# Changing a minibinder against a Victivallis ArsR family regulator

The starting design is a 74-residue helical minibinder, and it has no reliably predicted position on its target, an ArsR family transcriptional regulator from Victivallis. Every structure and outcome here comes from computer prediction, and no binding has been measured.

Target sequence: MIGEKEPELDLTDTEQLQKVLKALASPIRIAILQFLHNGPSCVTLPCIKLGISQPNLSKHLQILREAGLINCRTKGTQHCYFICRPTLMGPLFGLLEQKHTYRPCSKPEQHE

Starting design: SPIPRILRKWATNLLVELSKESGGSLEENKEQFEKIGDAFVEALKDDEYSEEELREFKEEVLENAIRRLKEERQ

Each variant is built on, and compared with, the working design, meaning the best one so far.

## L7A + E21R

Problem: The binder's Leu7 and Glu21, both in its first helix, have no dependable contacts to describe. What happens when they become alanine and arginine?

Solution: The variant is predicted to bind far better and becomes the working design. Ala7 rests against the target's Leu24, and Arg21 against its Leu11. A smaller residue may let the helix approach more closely, but this pair alone cannot show which change matters.

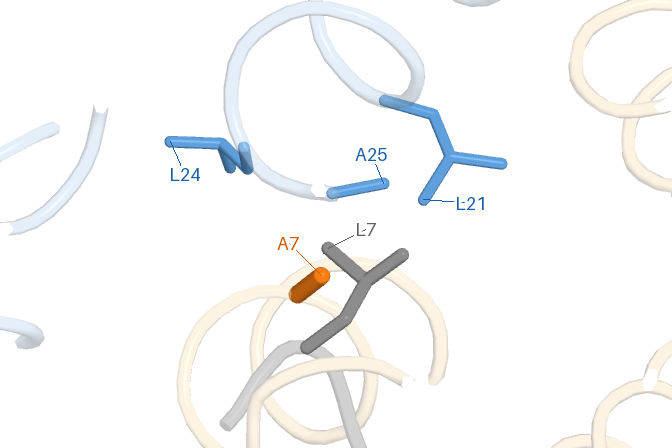
L7A beside the target's Leu21, Leu24 and Ala25, with the old side chain in gray, the new one in orange and target residues in blue. Dashes in these pictures mark polar contacts in a single prediction; the text counts only contacts that most of the models share.

## L18W

Problem: Leu18, in the binder's first helix, touches Leu11 in a target loop. How does tryptophan fare there?

Solution: It ranks lower and is dropped. Trp18 still meets the target's Leu11, and the binder's Arg21 gains a salt bridge to the target's Glu8, but binder Leu44 loses the target's Lys22. The bulky ring may disturb the fit elsewhere.

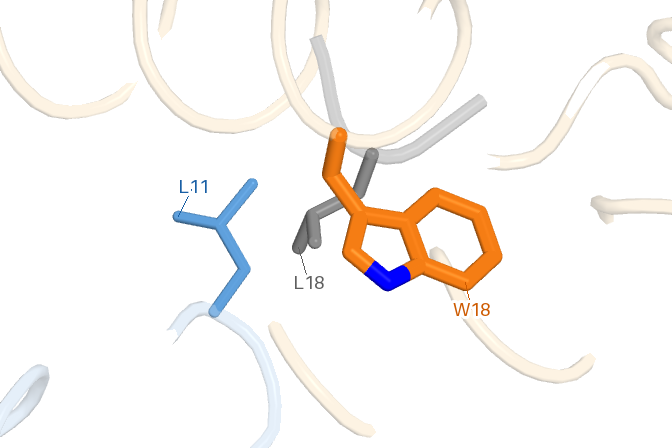
L18W with the target's Leu11.

## W10Y + F40Y

Problem: The binder's Trp10 lies among the target's Leu9, Leu17, Val20, Leu21, Leu24, Leu88 and Leu92, while Phe40, in the binder's second helix, meets the target's Leu21. What if both become tyrosine?

Solution: Predicted binding is far worse, so neither change is kept. Tyr10 retains only the target's Leu24. Tyr40 still reaches the target's Leu21, but binder Ala39 loses its backbone hydrogen bond to the target's Gln18. The lost contacts suggest a poorly filled hydrophobic patch, though either tyrosine could contribute.

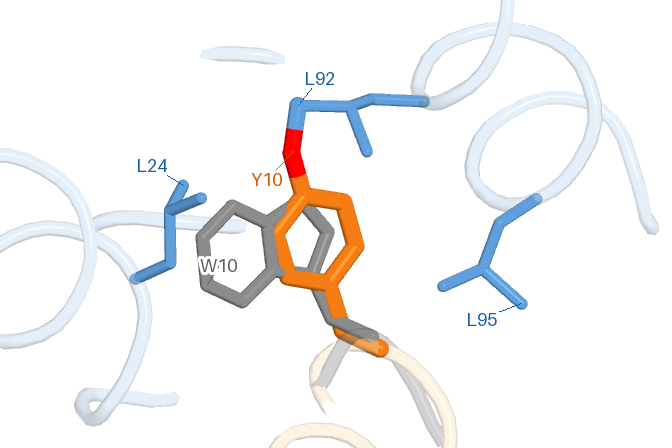
W10Y with the target's Leu24, Leu92 and Leu95, the old binder laid onto the new pose.

## I6V

Problem: Ile6, early in the binder's first helix, contacts the target's Ile30, Leu92 and Leu96. What does removing a methyl group do?

Solution: The ranking hardly moves, and the working design keeps isoleucine. Val6 holds the same partners and adds the target's Leu24, so either branched hydrophobic side chain seems to fit.

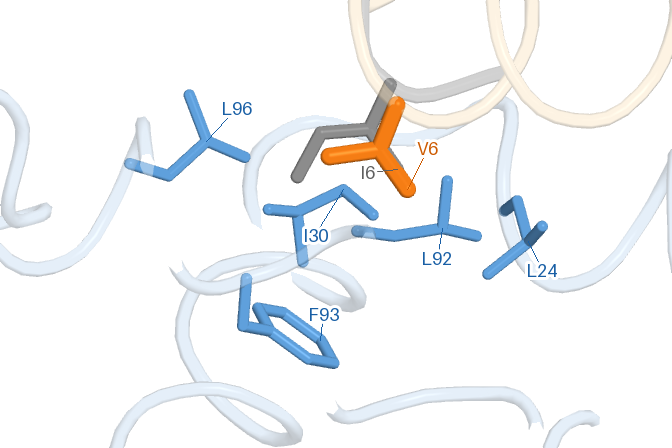
I6V among the target's Leu24, Ile30, Leu92, Phe93 and Leu96.

## K9R + F57N

Problem: The binder's Lys9 leans on the target's Leu95, and Phe57, in the binder's third helix, touches the target's Leu21. How do arginine and asparagine compare?

Solution: This variant ranks far lower and is discarded. It no longer has a dependable placement. Polar asparagine could weaken both the interface and the binder's core, but its effect cannot be separated from that of arginine.

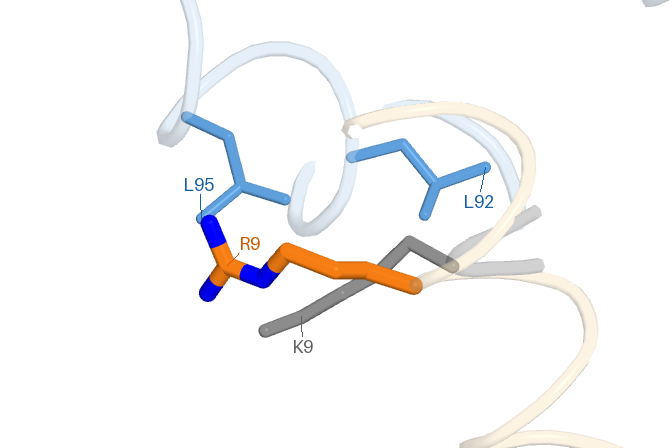
K9R with the target's Leu92 and Leu95, the variant laid onto the earlier design's pose.

## K9M + N13F

Problem: The binder's Lys9 contacts the target's Leu95, and Asn13, a helical turn along, just grazes the target's Leu92. What follows when both become hydrophobic?

Solution: Predicted binding is about the same, and the pair is not adopted. Met9 keeps the target's Leu95, while Phe13 meets its Pro91. Extra hydrophobic surface here seems to offer no net gain.

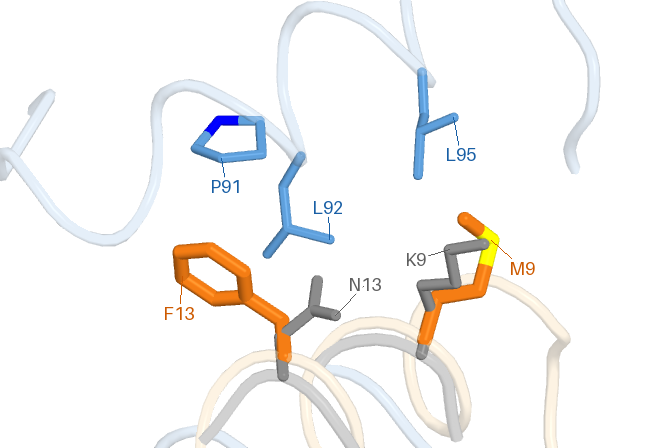
K9M + N13F near the target's Pro91, Leu92 and Leu95.

## F40Q

Problem: The binder's Phe40 sits against the target's Leu21. What is the effect of glutamine there?

Solution: The variant is predicted to bind far worse, so phenylalanine stays. No reliable pose remains. An amide beside leucine probably gives up hydrogen bonds to water without finding replacements.

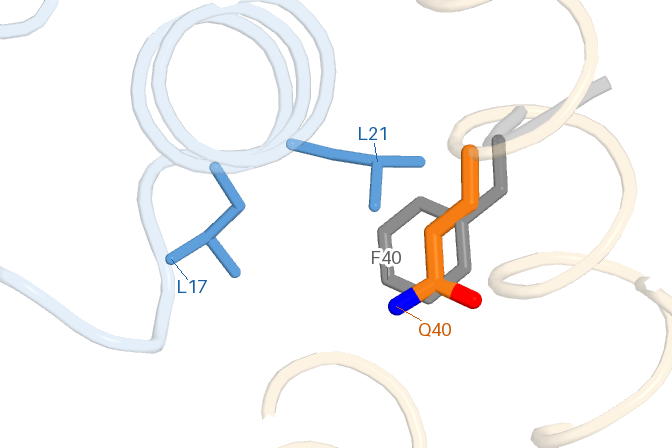
F40Q with the target's Leu17 and Leu21, the variant laid onto the earlier design's pose.

## A11K

Problem: Ala11, in the binder's first helix, makes only glancing contact with the target's Leu21. How does lysine do in its place?

Solution: It ranks far lower and is rejected. The binder's placement becomes uncertain, plausibly because a long, charged side chain cannot fit beside this hydrophobic surface. A faint contact need not mean spare room.

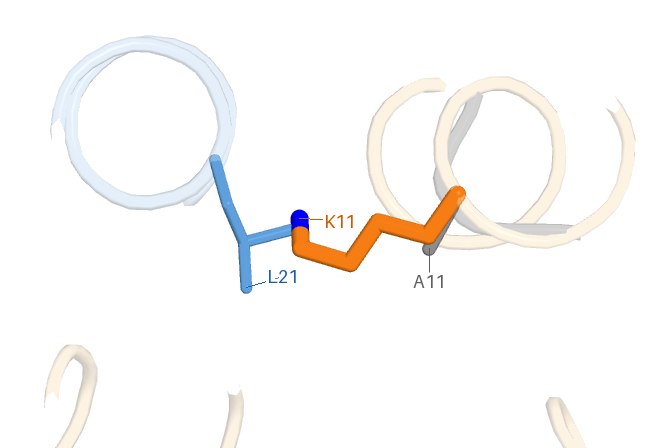
A11K with the target's Leu21, the variant laid onto the earlier design's pose.

## I3L + F57L

Problem: Ile3, in the binder's opening loop, touches the target's Ala25, and binder Phe57 touches the target's Leu21. What if both become leucine?

Solution: The pair is predicted to bind far worse and is set aside. The model cannot place it with confidence. Both positions remain hydrophobic, so shape or size may matter, but which change is responsible is unknown.

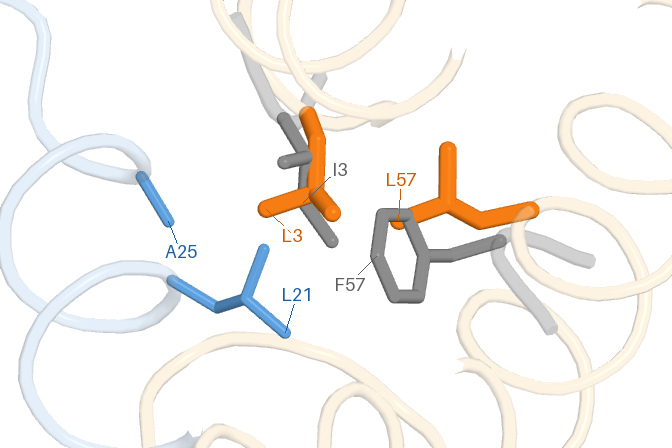
I3L + F57L with the target's Leu21 and Ala25.

## Y49F

Problem: Tyr49, in a binder loop, lies against the target's Ala25 and hydrogen bonds to its backbone. What happens without the hydroxyl?

Solution: The variant ranks higher and becomes the working design. Phe49 keeps the contact with the target's Ala25, and binder Arg21 gains a salt bridge to the target's Glu8. The hydrogen bond is apparently dispensable, perhaps because it does not repay the cost of taking the hydroxyl out of water.

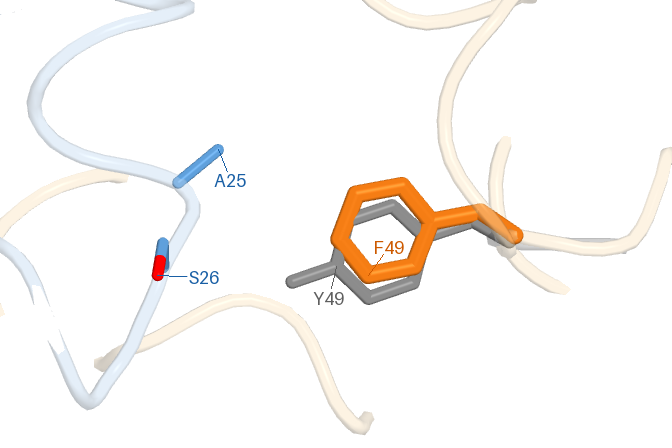
Y49F beside the target's Ala25 and Ser26.

## F40L + D47E

Problem: The binder's Phe40 meets the target's Leu21, and its loop residue Asp47 forms a salt bridge with the target's Lys22. How do leucine and glutamate fare?

Solution: The ranking is essentially level, and the working design stands. Leu40 keeps the target's Leu21. Glu47 merely touches the target's Lys22, whose salt bridge passes to binder Asp46. Binder Ala39 and Leu44 lose some contacts, while binder Lys9 gains the target's Leu92. Given the glutamine result, position 40 seems to need hydrophobic character more than a ring.

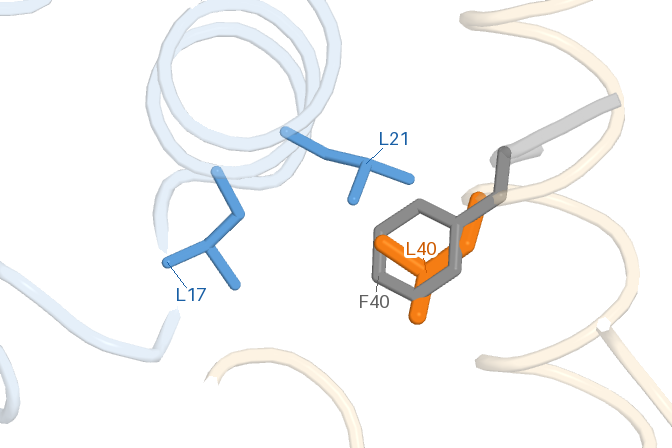
F40L with the target's Leu17 and Leu21.

## W10F

Problem: In the working design, the binder's Trp10 contacts the target's Leu17, Val20, Leu21, Leu24 and Leu92. What does phenylalanine do there?

Solution: Predicted binding is worse, and tryptophan is retained. Phe10 gains the target's Leu9 but loses its Leu17. Binder Lys9 adds a hydrogen bond to the backbone of the target's Pro91, while binder Ala39 and Leu44 lose the target's Gln18 and Ala25, respectively. Like tyrosine, phenylalanine probably fills this broad patch less well than tryptophan's fused rings.

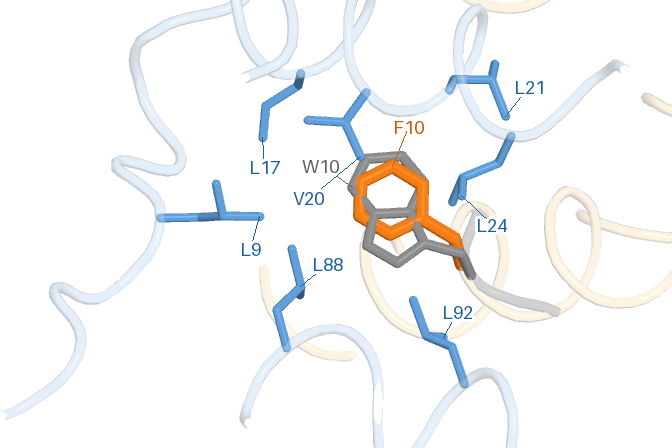
W10F among the target's Leu9, Leu17, Val20, Leu21, Leu24, Leu88 and Leu92.

## A7V

Problem: The binder's Ala7 rests against the target's Leu24. How does valine compare?

Solution: Valine ranks far lower and is not kept. The binder has no trustworthy pose, which suggests that even a modest branch is too much where the helices meet.

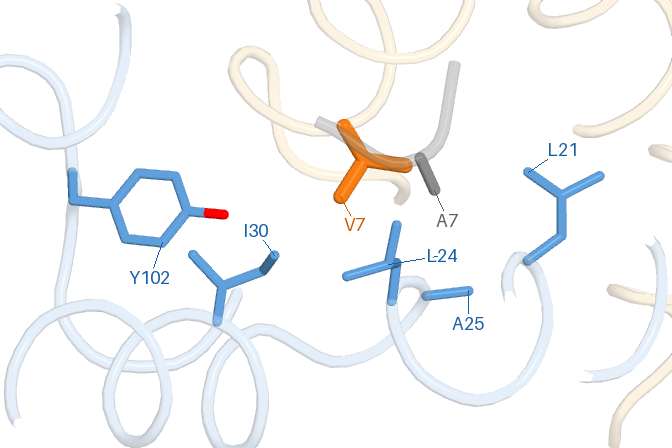
A7V with the target's Leu21, Leu24, Ala25, Ile30 and Tyr102.

## A7L

Problem: The binder's Ala7 contacts the target's Leu24. What happens when the original leucine returns, with Arg21 still in the binder?

Solution: The variant is predicted to bind far worse, so alanine remains. Leu7 touches the target's Leu24 and Ala25, but the pose shifts and binder Pro4 loses the target's Ser26, Pro27 and Ile30. As with valine, extra bulk probably prevents close approach. This reversal shows that L7A matters in its own right.

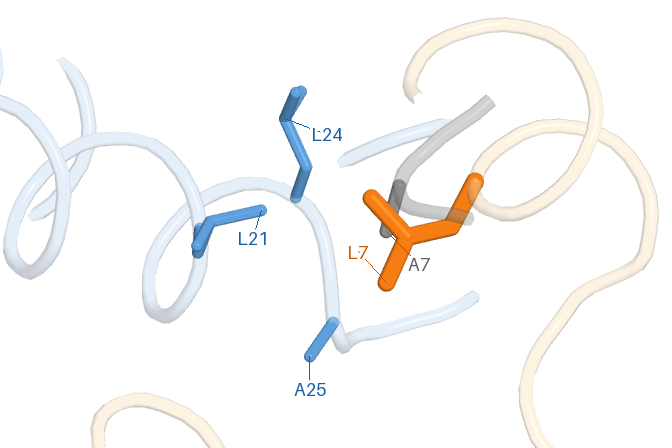
A7L beside the target's Leu21, Leu24 and Ala25.

## L18E

Problem: The binder's Leu18 lies against the target's Leu11. What is the effect of glutamate?

Solution: The variant ranks lower and is dropped. Glu18 only brushes the target's Leu11, and binder Arg21 loses that residue too. Binder Leu44 leaves the target's Ala25, and the salt bridge from binder Asp47 to the target's Lys22 disappears. With tryptophan also ranking lower, a medium-sized hydrophobic residue appears to suit this spot.

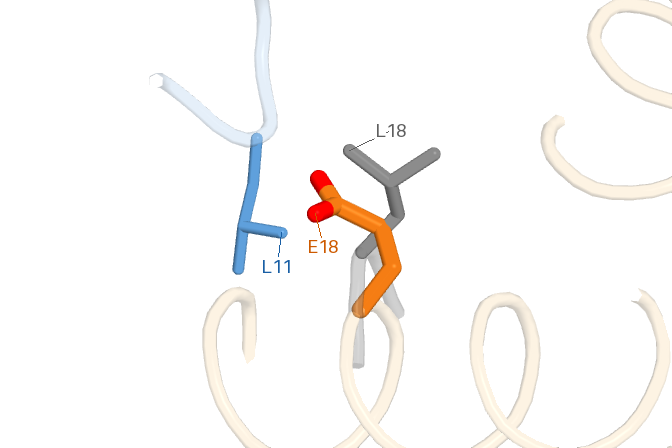
L18E with the target's Leu11.

## R21W

Problem: The binder's Arg21 touches the target's Leu11 and forms a salt bridge with its Glu8. How does tryptophan fare?

Solution: Predicted binding is far worse, and arginine stays. Trp21 meets the target's Thr87 instead, while the binder's Pro4, Trp10 and Leu44 lose the target's Ile30, Leu17 and Ala25, respectively. A flexible, positive side chain probably suits this acidic loop better than a rigid ring.

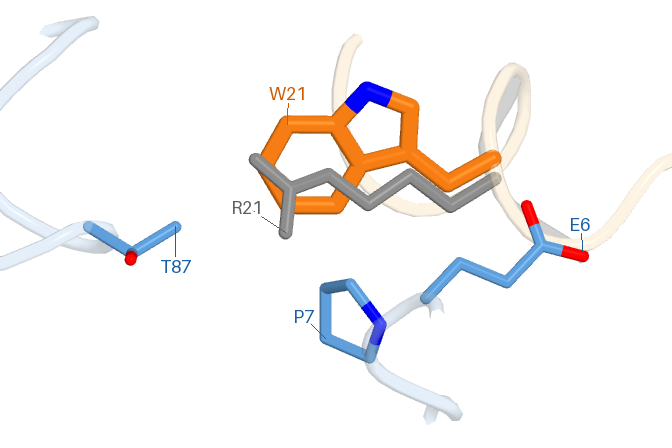
R21W with the target's Glu6, Pro7 and Thr87, the old binder laid onto the new pose.

## L14V

Problem: Leu14, in the binder's first helix, contacts the target's Leu17. What does the shorter valine do?

Solution: It is predicted to bind better and becomes the working design. Val14 touches the same target leucine. A snugger fit is possible, but the contacts do not explain the gain.

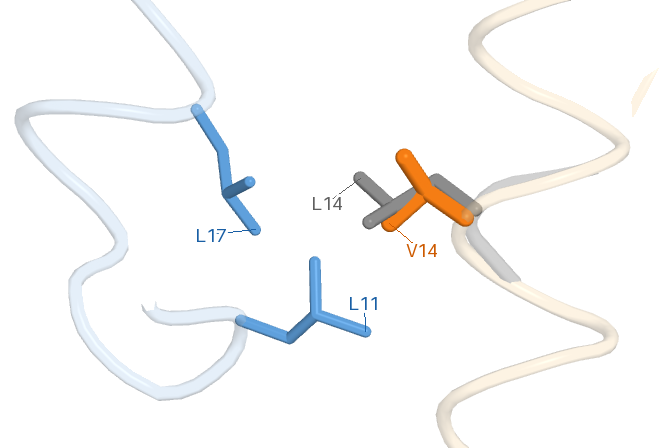
L14V near the target's Leu11 and Leu17.

## L7A + Y49F + L14V + E21R together

The best design overall carries these four changes. It ranks far higher than the start and has a confidently predicted interface.

Final design: SPIPRIARKWATNVLVELSKRSGGSLEENKEQFEKIGDAFVEALKDDEFSEEELREFKEEVLENAIRRLKEERQ

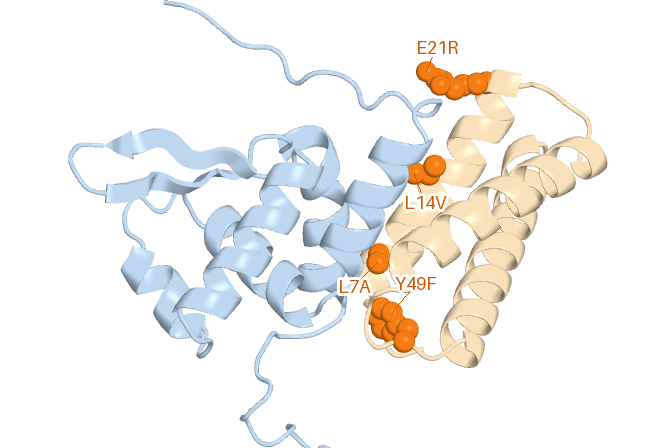
The whole final complex, with the target in pale blue, the binder in pale orange and the side chains that differ from the start as orange spheres.

## What this target wants from a binder

The predictions favor a binder that fits closely over the target's hydrophobic helical face from Leu17 to Ala25, extending to Ile30, Leu88, Leu92 and Phe93. The binder's first helix supplies much of the contact. It does best with a broad tryptophan at 10, small alanines at 7 and 11, and valine over leucine at 14. Isoleucine or valine serves at 6, with Pro4 nearby against the target's Ala25, Ser26, Pro27 and Ile30.

Facing the target's Leu11 loop, the predictions favor binder Leu18 and Arg21. The arginine's salt bridge to the target's Glu8 is absent from the final model, so it may not be essential.

Elsewhere on the binder, a nonpolar residue at 40 and phenylalanine at 49 are favored. Binder Ala39, Ala43, Leu44 and Asp47 cover the target's Gln18, Leu21, Lys22 and Ala25, adding a backbone hydrogen bond and a salt bridge. Binder Ile3 and Phe57 are safest left alone, although neither is tested singly.

The predictions disfavor added bulk at binder position 7, a smaller ring at 10, lysine at 11, glutamate at 18, tryptophan at 18 or 21, and a polar side chain such as glutamine at 40.